The target, an acyl carrier protein from Planctomycetaceae: MHKYRDASQRLTIEFFNIDAVLYQQITQIVVNQFQLQPVGEPVTGAEERFQDFQHLRKVIGLEWDFWSGYSVVAKTKSAEKLVRKIAALIEMHHS

The starting design, an 89-residue helical minibinder: PLEGLIERITAAAKSDDWDQKALLDELLDIAERSARGDPPITSSDFREVAHAVLGRLEAEGTVPQERMRGLRRTFRQVMRLLLELEAAQ

The predicted pose of the binder on its target:
Amino acid sequence: MHKYRDASQRLTIEFFNIDAVLYQQITQIVVNQFQLQPVGEPVTGAEERFQDFQHLRKVIGLEWDFWSGYSVVAKTKSAEKLVRKIAALIEMHHS
Amino acid sequence: PLEGLIERITAAAKSDDWDQKALLDELLDIAERSARGDPPITSSDFREVAHAVLGRLEAEGTVPQERMRGLRRTFRQVMRLLLELEAAQ
Repeated sequence: MHKYRDASQRLTIEFFNIDAVLYQQITQIVVNQFQLQPVGEPVTGAEERFQDFQHLRKVIGLEWDFWSGYSVVAKTKSAEKLVRKIAALIEMHHS
Repeated sequence: PLEGLIERITAAAKSDDWDQKALLDELLDIAERSARGDPPITSSDFREVAHAVLGRLEAEGTVPQERMRGLRRTFRQVMRLLLELEAAQ
């Protein structure tokens, strides 16, 4: 996995080798484990998947795109610890 | 039309004064103007631009890996905005 801050200074953790077909399965595992509620509608393109979620006002993105693989994004500063916990769970399942 | 954007982004990525935030802001503005037809660029068009830029830069091999990752992430943010704007129409 790769940990970094994007151009908007958001903590982002990427799993480059996770394929598109695994996006829904991994997202469901994460949503169930952390009791995440969806925020807004999913955004889907030919090579892109985006869905935002929240827990206790901590907002995150669970995303997939062709170039980066599966990404976990802190959408609020308060969500950074949650993003790291989600990434640890994903790593356990696909490491 | 798309060739001009490809050249602009390629040149920015190869610049000694690389500024990822400035490029992101410029491309997001282009995406917002596109939603108003000024001029229109689709998410499919931008995806082609992104693949062309990344393919060219990877083939040349002169751009640092960290900058290549920054560029891909910039494209992801722009793609999300374009897709959101298209879905709202």

The site was a stretch of target β-sheet and its adjoining loops, mixing acidic residues (E14, E47, E48, D52, E63, D65) with aromatic ones (Y4, F50, F66, W67). The binder lay against it mainly through helices 3 and 4. All structures and outcomes here were predicted by computer, and no binding was measured. Each variant was made from the current lead, initially the starting design, and compared with it. Substitutions always refer to the binder.

E84R reversed the charge of a helix 4 glutamate that rested against target V43. The variant scored below the current lead. The arginine kept the V43 contact and added a salt bridge to target D52. Binder R80 already paired with D52, so a second positive charge nearby may have competed with it.

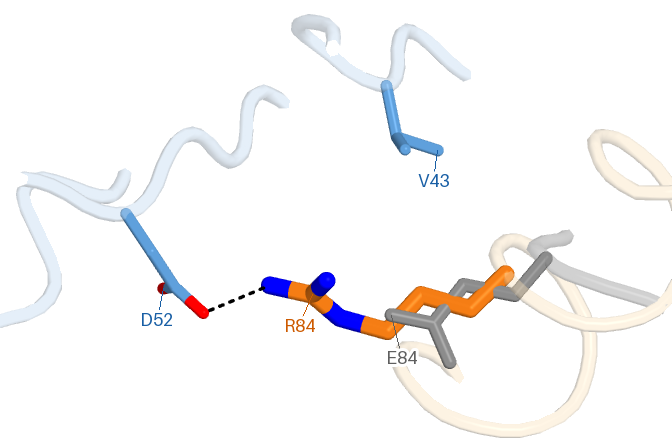
E84R beside target V43 and D52, with the old side chain in gray, the new one in orange and target residues in blue. Each close-up shows one of several predicted models, with close polar atoms joined by dashes; the text counts only contacts that most of the models share.

R80M replaced that neighboring arginine, which lay against target F50, formed salt bridges with D52 and E63, and sat near the like charge of K75. Predicted binding was far weaker, and the binder could no longer be placed reliably on the target. Methionine is long and flexible but uncharged, suggesting that the salt bridges mattered more than any repulsion from K75.

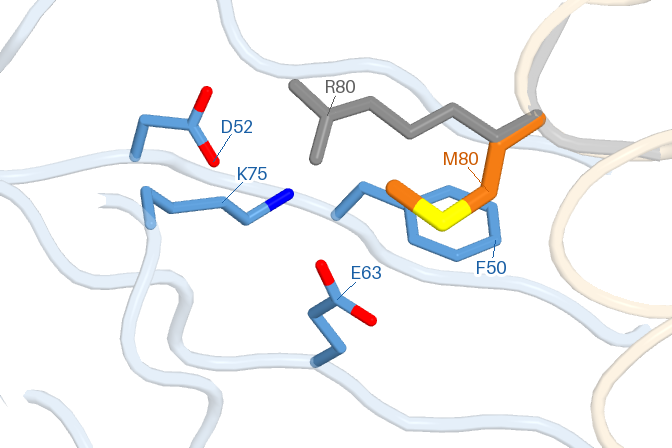
R80M overlaid on the current lead's pose, with target F50, D52, E63 and K75.

R80Y put an aromatic ring in place of the same arginine, beside target F50, D52 and E63. This was a much poorer predicted binder, with no dependable bound structure. Tyrosine can stack and donate a hydrogen bond, but presumably neither could replace a positive charge between two carboxylates.

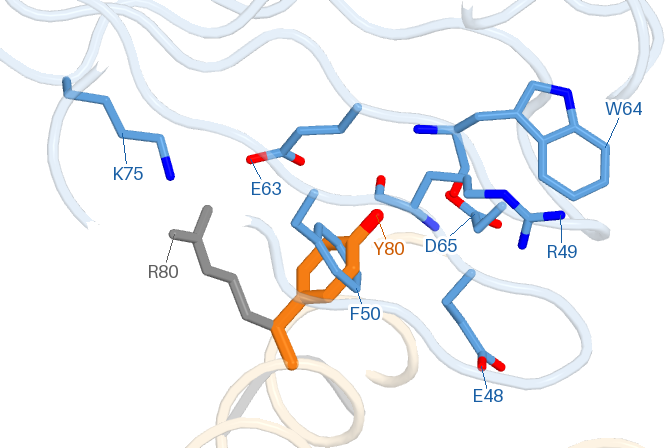
R80Y superimposed on the current lead's pose, with target residues including F50, E63, D65 and K75.

L83S shortened a helix 4 leucine that nestled against target V43, G45 and E48. Predicted affinity decreased sharply, and the binder's position became uncertain. Glycine leaves room on a sheet's surface for a partner's side chain, and the small, polar serine probably left that space unfilled.

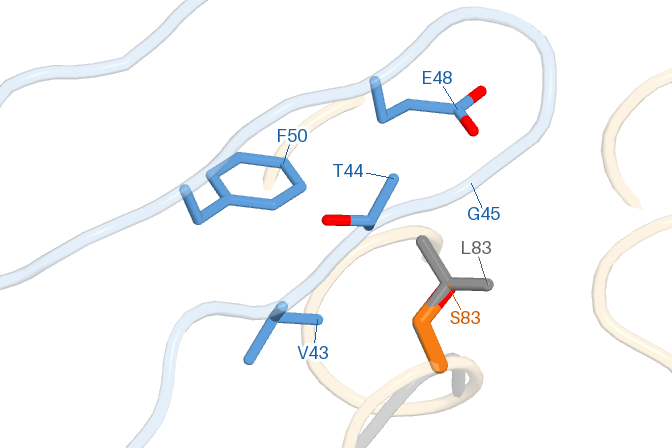
L83S laid onto the current lead's pose, with target V43, T44, G45, E48 and F50.

L54F enlarged a helix 3 leucine in contact with target W67. The variant scored about level with the current lead and was not kept. Phenylalanine also met W67, apparently serving no better than leucine. Elsewhere, binder R73 gained a hydrogen bond and packing with target T12, while binder R76 lost its hydrogen bond to target Y4.

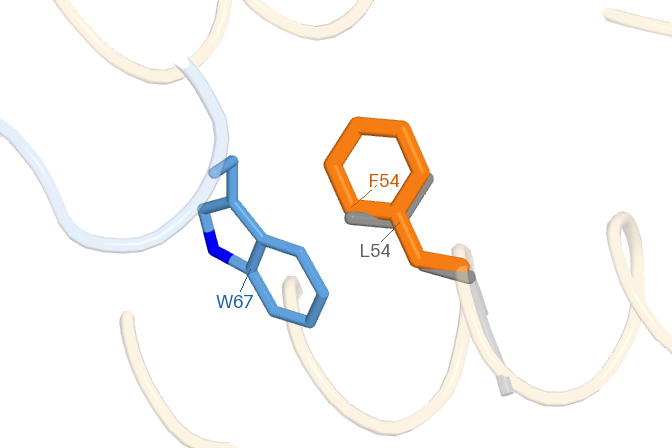
L54F next to target W67.

A50S added a hydroxyl to a helix 3 alanine that also sat against target W67. Predicted binding was essentially unchanged, and alanine stayed. The serine only grazed the tryptophan, so a small side chain seemed acceptable here even with looser contact.

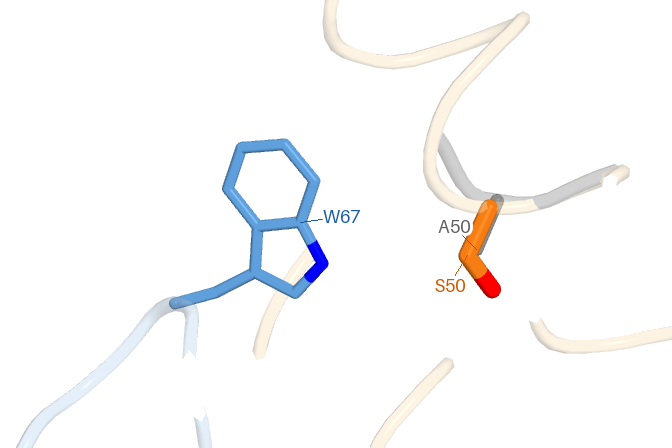
A50S next to target W67.

A50Y placed a large ring where that alanine met target W67. The variant scored far below the current lead and gave no trustworthy binding arrangement. Given that serine was tolerated, the likeliest explanation was a lack of room between the helix and the target loop.

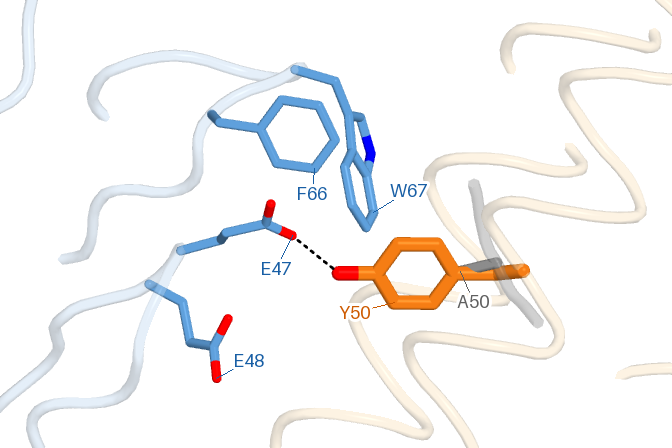
A50Y with target E47, E48, F66 and W67.

H51M changed a helix 3 histidine that hydrogen-bonded to target E47 and W67 and packed against F66 and W67. Predicted affinity decreased. Methionine retained only the F66 contact, and the missing hydrogen bonds were a plausible cause. Farther away, target Y4 lost its hydrogen bond with binder R76 and gained a hydrogen bond and packing with binder R69.

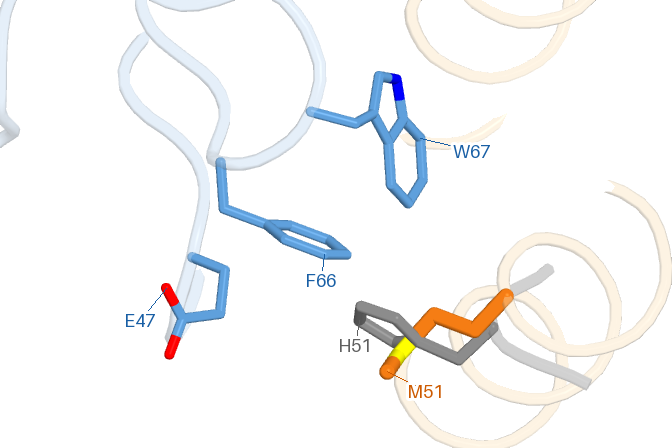
H51M with target E47, F66 and W67.

Q65E introduced a negative charge in helix 4, at a glutamine with no consistent target contact. The variant was a better predicted binder and became the current lead. The glutamate made no lasting contact either, so the interface did not explain the gain. An effect on the binder's own helix was one possibility.

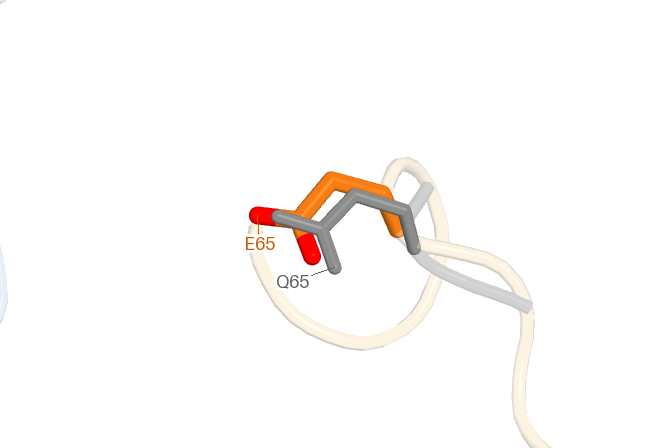
Q65E, with no target residue near enough to be drawn.

H51I, made with Q65E in place, put a branched hydrophobic residue where histidine engaged target E47, F66 and W67. Predicted binding was much weaker, and no reliable complex emerged. The isoleucine side chain cannot form hydrogen bonds, and its bulk close to the backbone may have fitted less well than the flexible methionine.

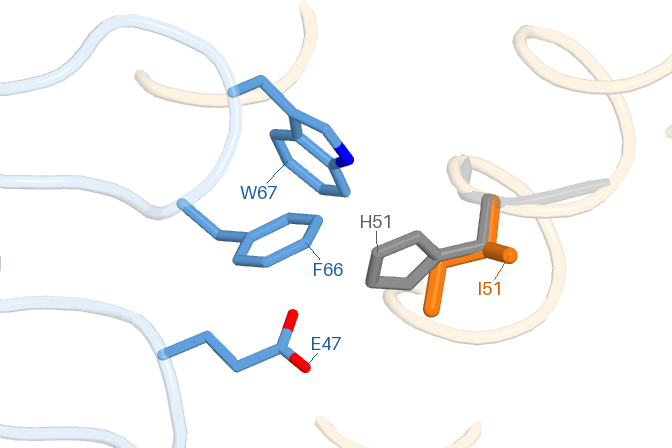
H51I overlaid on the current lead's pose, with target E47, F66 and W67.

K21Y altered a helix 2 lysine that touched target A7 in the current lead. Predicted affinity stayed about the same, so the substitution was left behind. Tyrosine preserved the contact and added a hydrogen bond to the A7 backbone. Such a bond may gain little if it merely replaces one to water.

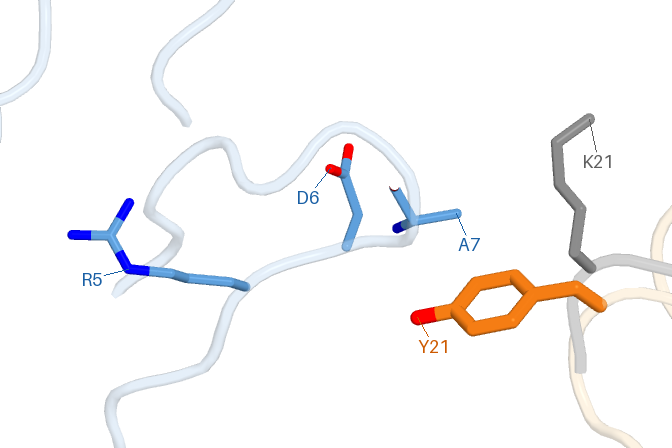
K21Y beside target R5, D6 and A7.

R80W exchanged the arginine lying on target F50 and bridging D52 and E63 for tryptophan. It scored far below the current lead, with the binding geometry unresolved. Like methionine and tyrosine, tryptophan offered packing surface without charge, which again pointed to the salt bridges.

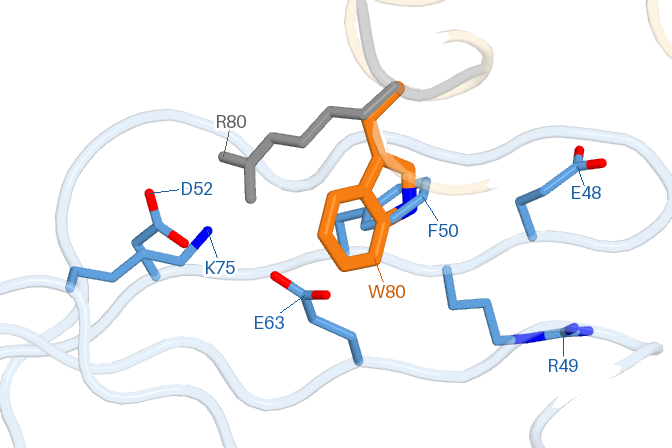
R80W superimposed on the current lead's pose, with target residues including F50, D52, E63 and K75.

H51M was then made on the Q65E background, again removing the histidine that hydrogen-bonded to target E47 and W67. Q65E+H51M was a poorer predicted binder than Q65E alone. This time methionine packed against both target F66 and W67. Binder R72 gained a backbone hydrogen bond to W67, while binder M79 lost contact with target E48. Keeping both aromatic contacts apparently could not make up for the histidine's polar ones.

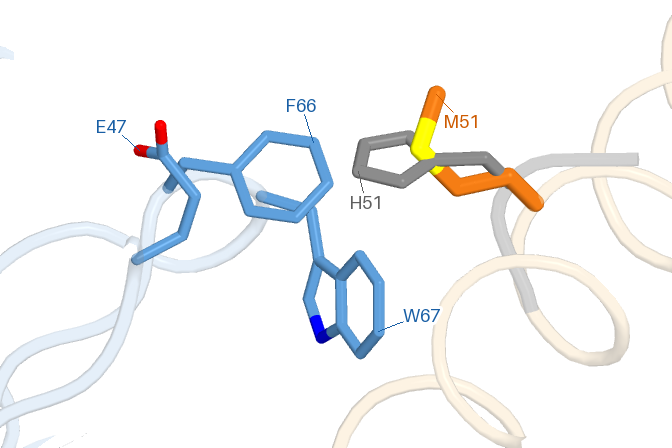
H51M on the Q65E background, with target E47, F66 and W67.

R73S trimmed a helix 4 arginine that lay against target Y4, D6 and E14 in the current lead. Predicted affinity increased, making Q65E+R73S the current lead. Serine touched only Y4, so added contact was not the reason. The arginine's salt bridge to E14 in the starting design was already absent after Q65E, and confining a long side chain without that pairing may have cost more than it returned.

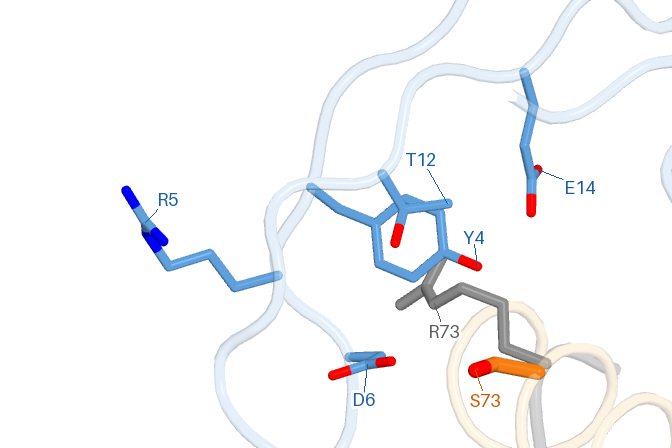
R73S with target Y4, R5, D6, T12 and E14.

R69G removed the side chain of another helix 4 arginine, which leaned on target Y4. Predicted binding was stronger, and Q65E+R69G+R73S took over as the current lead. Glycine made a backbone hydrogen bond to Y4, while binder R72 gained a salt bridge with target E14 and contact with S68. Glycine usually destabilizes a helix, but here it may have allowed a closer approach to the sheet.

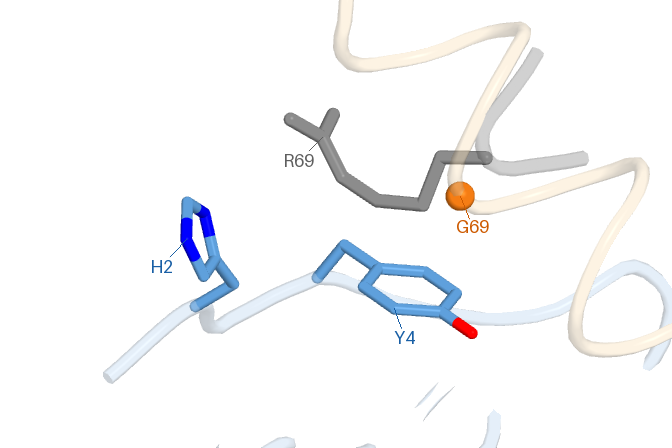
R69G beside target H2 and Y4.

H51Y swapped the histidine contacting target E47, F66 and W67 for a larger polar ring. The variant scored on a par with the current lead and was not carried forward. Tyrosine packed against all three and kept the hydrogen bond to E47, though not the one to W67. Binder E65 also came into contact with target H2. A ring able to bond with E47 probably set tyrosine apart from methionine and isoleucine.

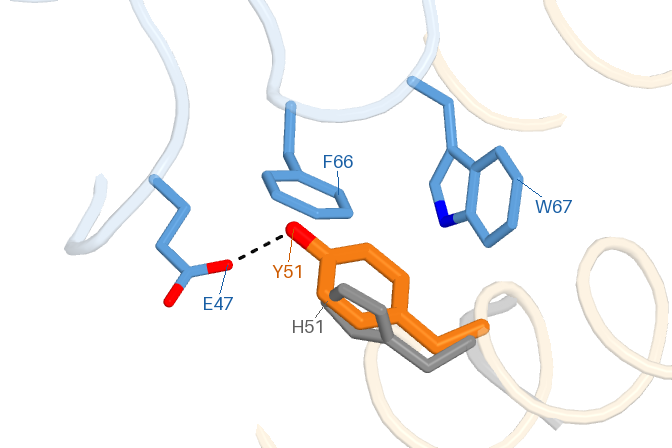
H51Y with target E47, F66 and W67.

E58L replaced a helix 3 glutamate that only brushed target W67. Predicted binding hardly moved, and glutamate was retained. Leucine made equally marginal contact, likely too little for its hydrophobicity to count.

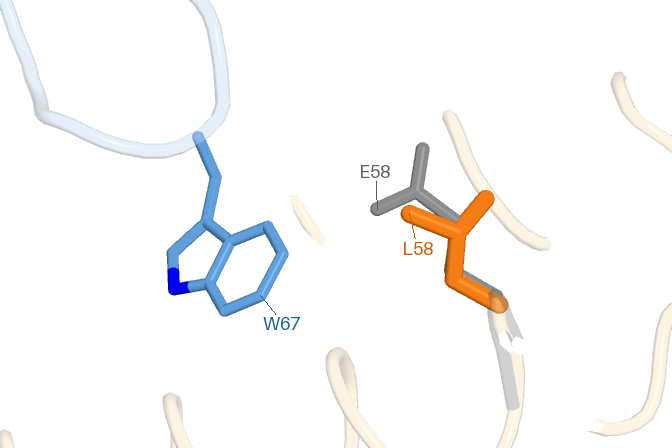
E58L near target W67.

The best design overall was Q65E+R69G+R73S, a far better predicted binder than the starting design, with a confidently modelled interface. Its sequence: PLEGLIERITAAAKSDDWDQKALLDELLDIAERSARGDPPITSSDFREVAHAVLGRLEAEGTVPEERMGGLRSTFRQVMRLLLELEAAQ

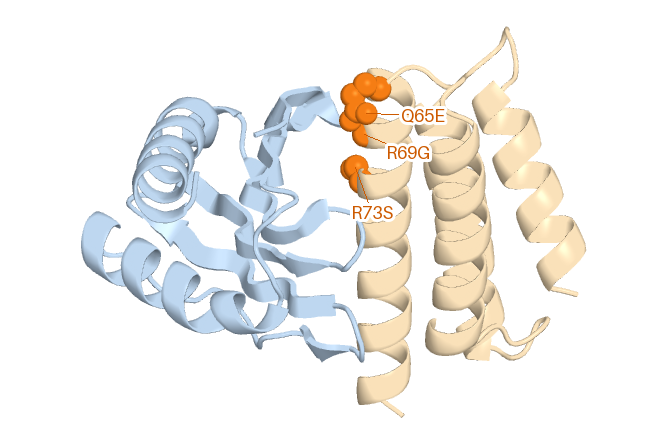
The whole final complex, with the target in pale blue, the binder in pale orange and side chains that differ from the start as orange spheres.

For this target, the predictions favored a helix 4 that placed arginines where they could pair with the sheet's acids. Binder R80 bridged target D52 and E63, and none of the uncharged replacements tried could stand in for it. Binder R76 paired with target E14, E63 and D65, and binder R72 with E14, although neither position was varied. Binder L83 supplied hydrophobic bulk over target V43 and G45 that serine could not match. On helix 3, facing the target's E47, F66 and W67, the preference was for a hydrogen-bonding ring at position 51 (histidine or tyrosine) and a small residue at 50 (alanine or serine), with leucine and phenylalanine equally acceptable at 54.

Near target Y4, the predictions preferred glycine at binder position 69 and serine at 73 to arginine. They also favored glutamate at 65, for reasons the contacts left open. The choices to avoid were an uncharged residue at 80, a small polar one at 83, a bulky ring at 50, a nonpolar side chain at 51 and an extra arginine at 84. Even on this acidic surface, positive charge improved predicted binding only in particular places.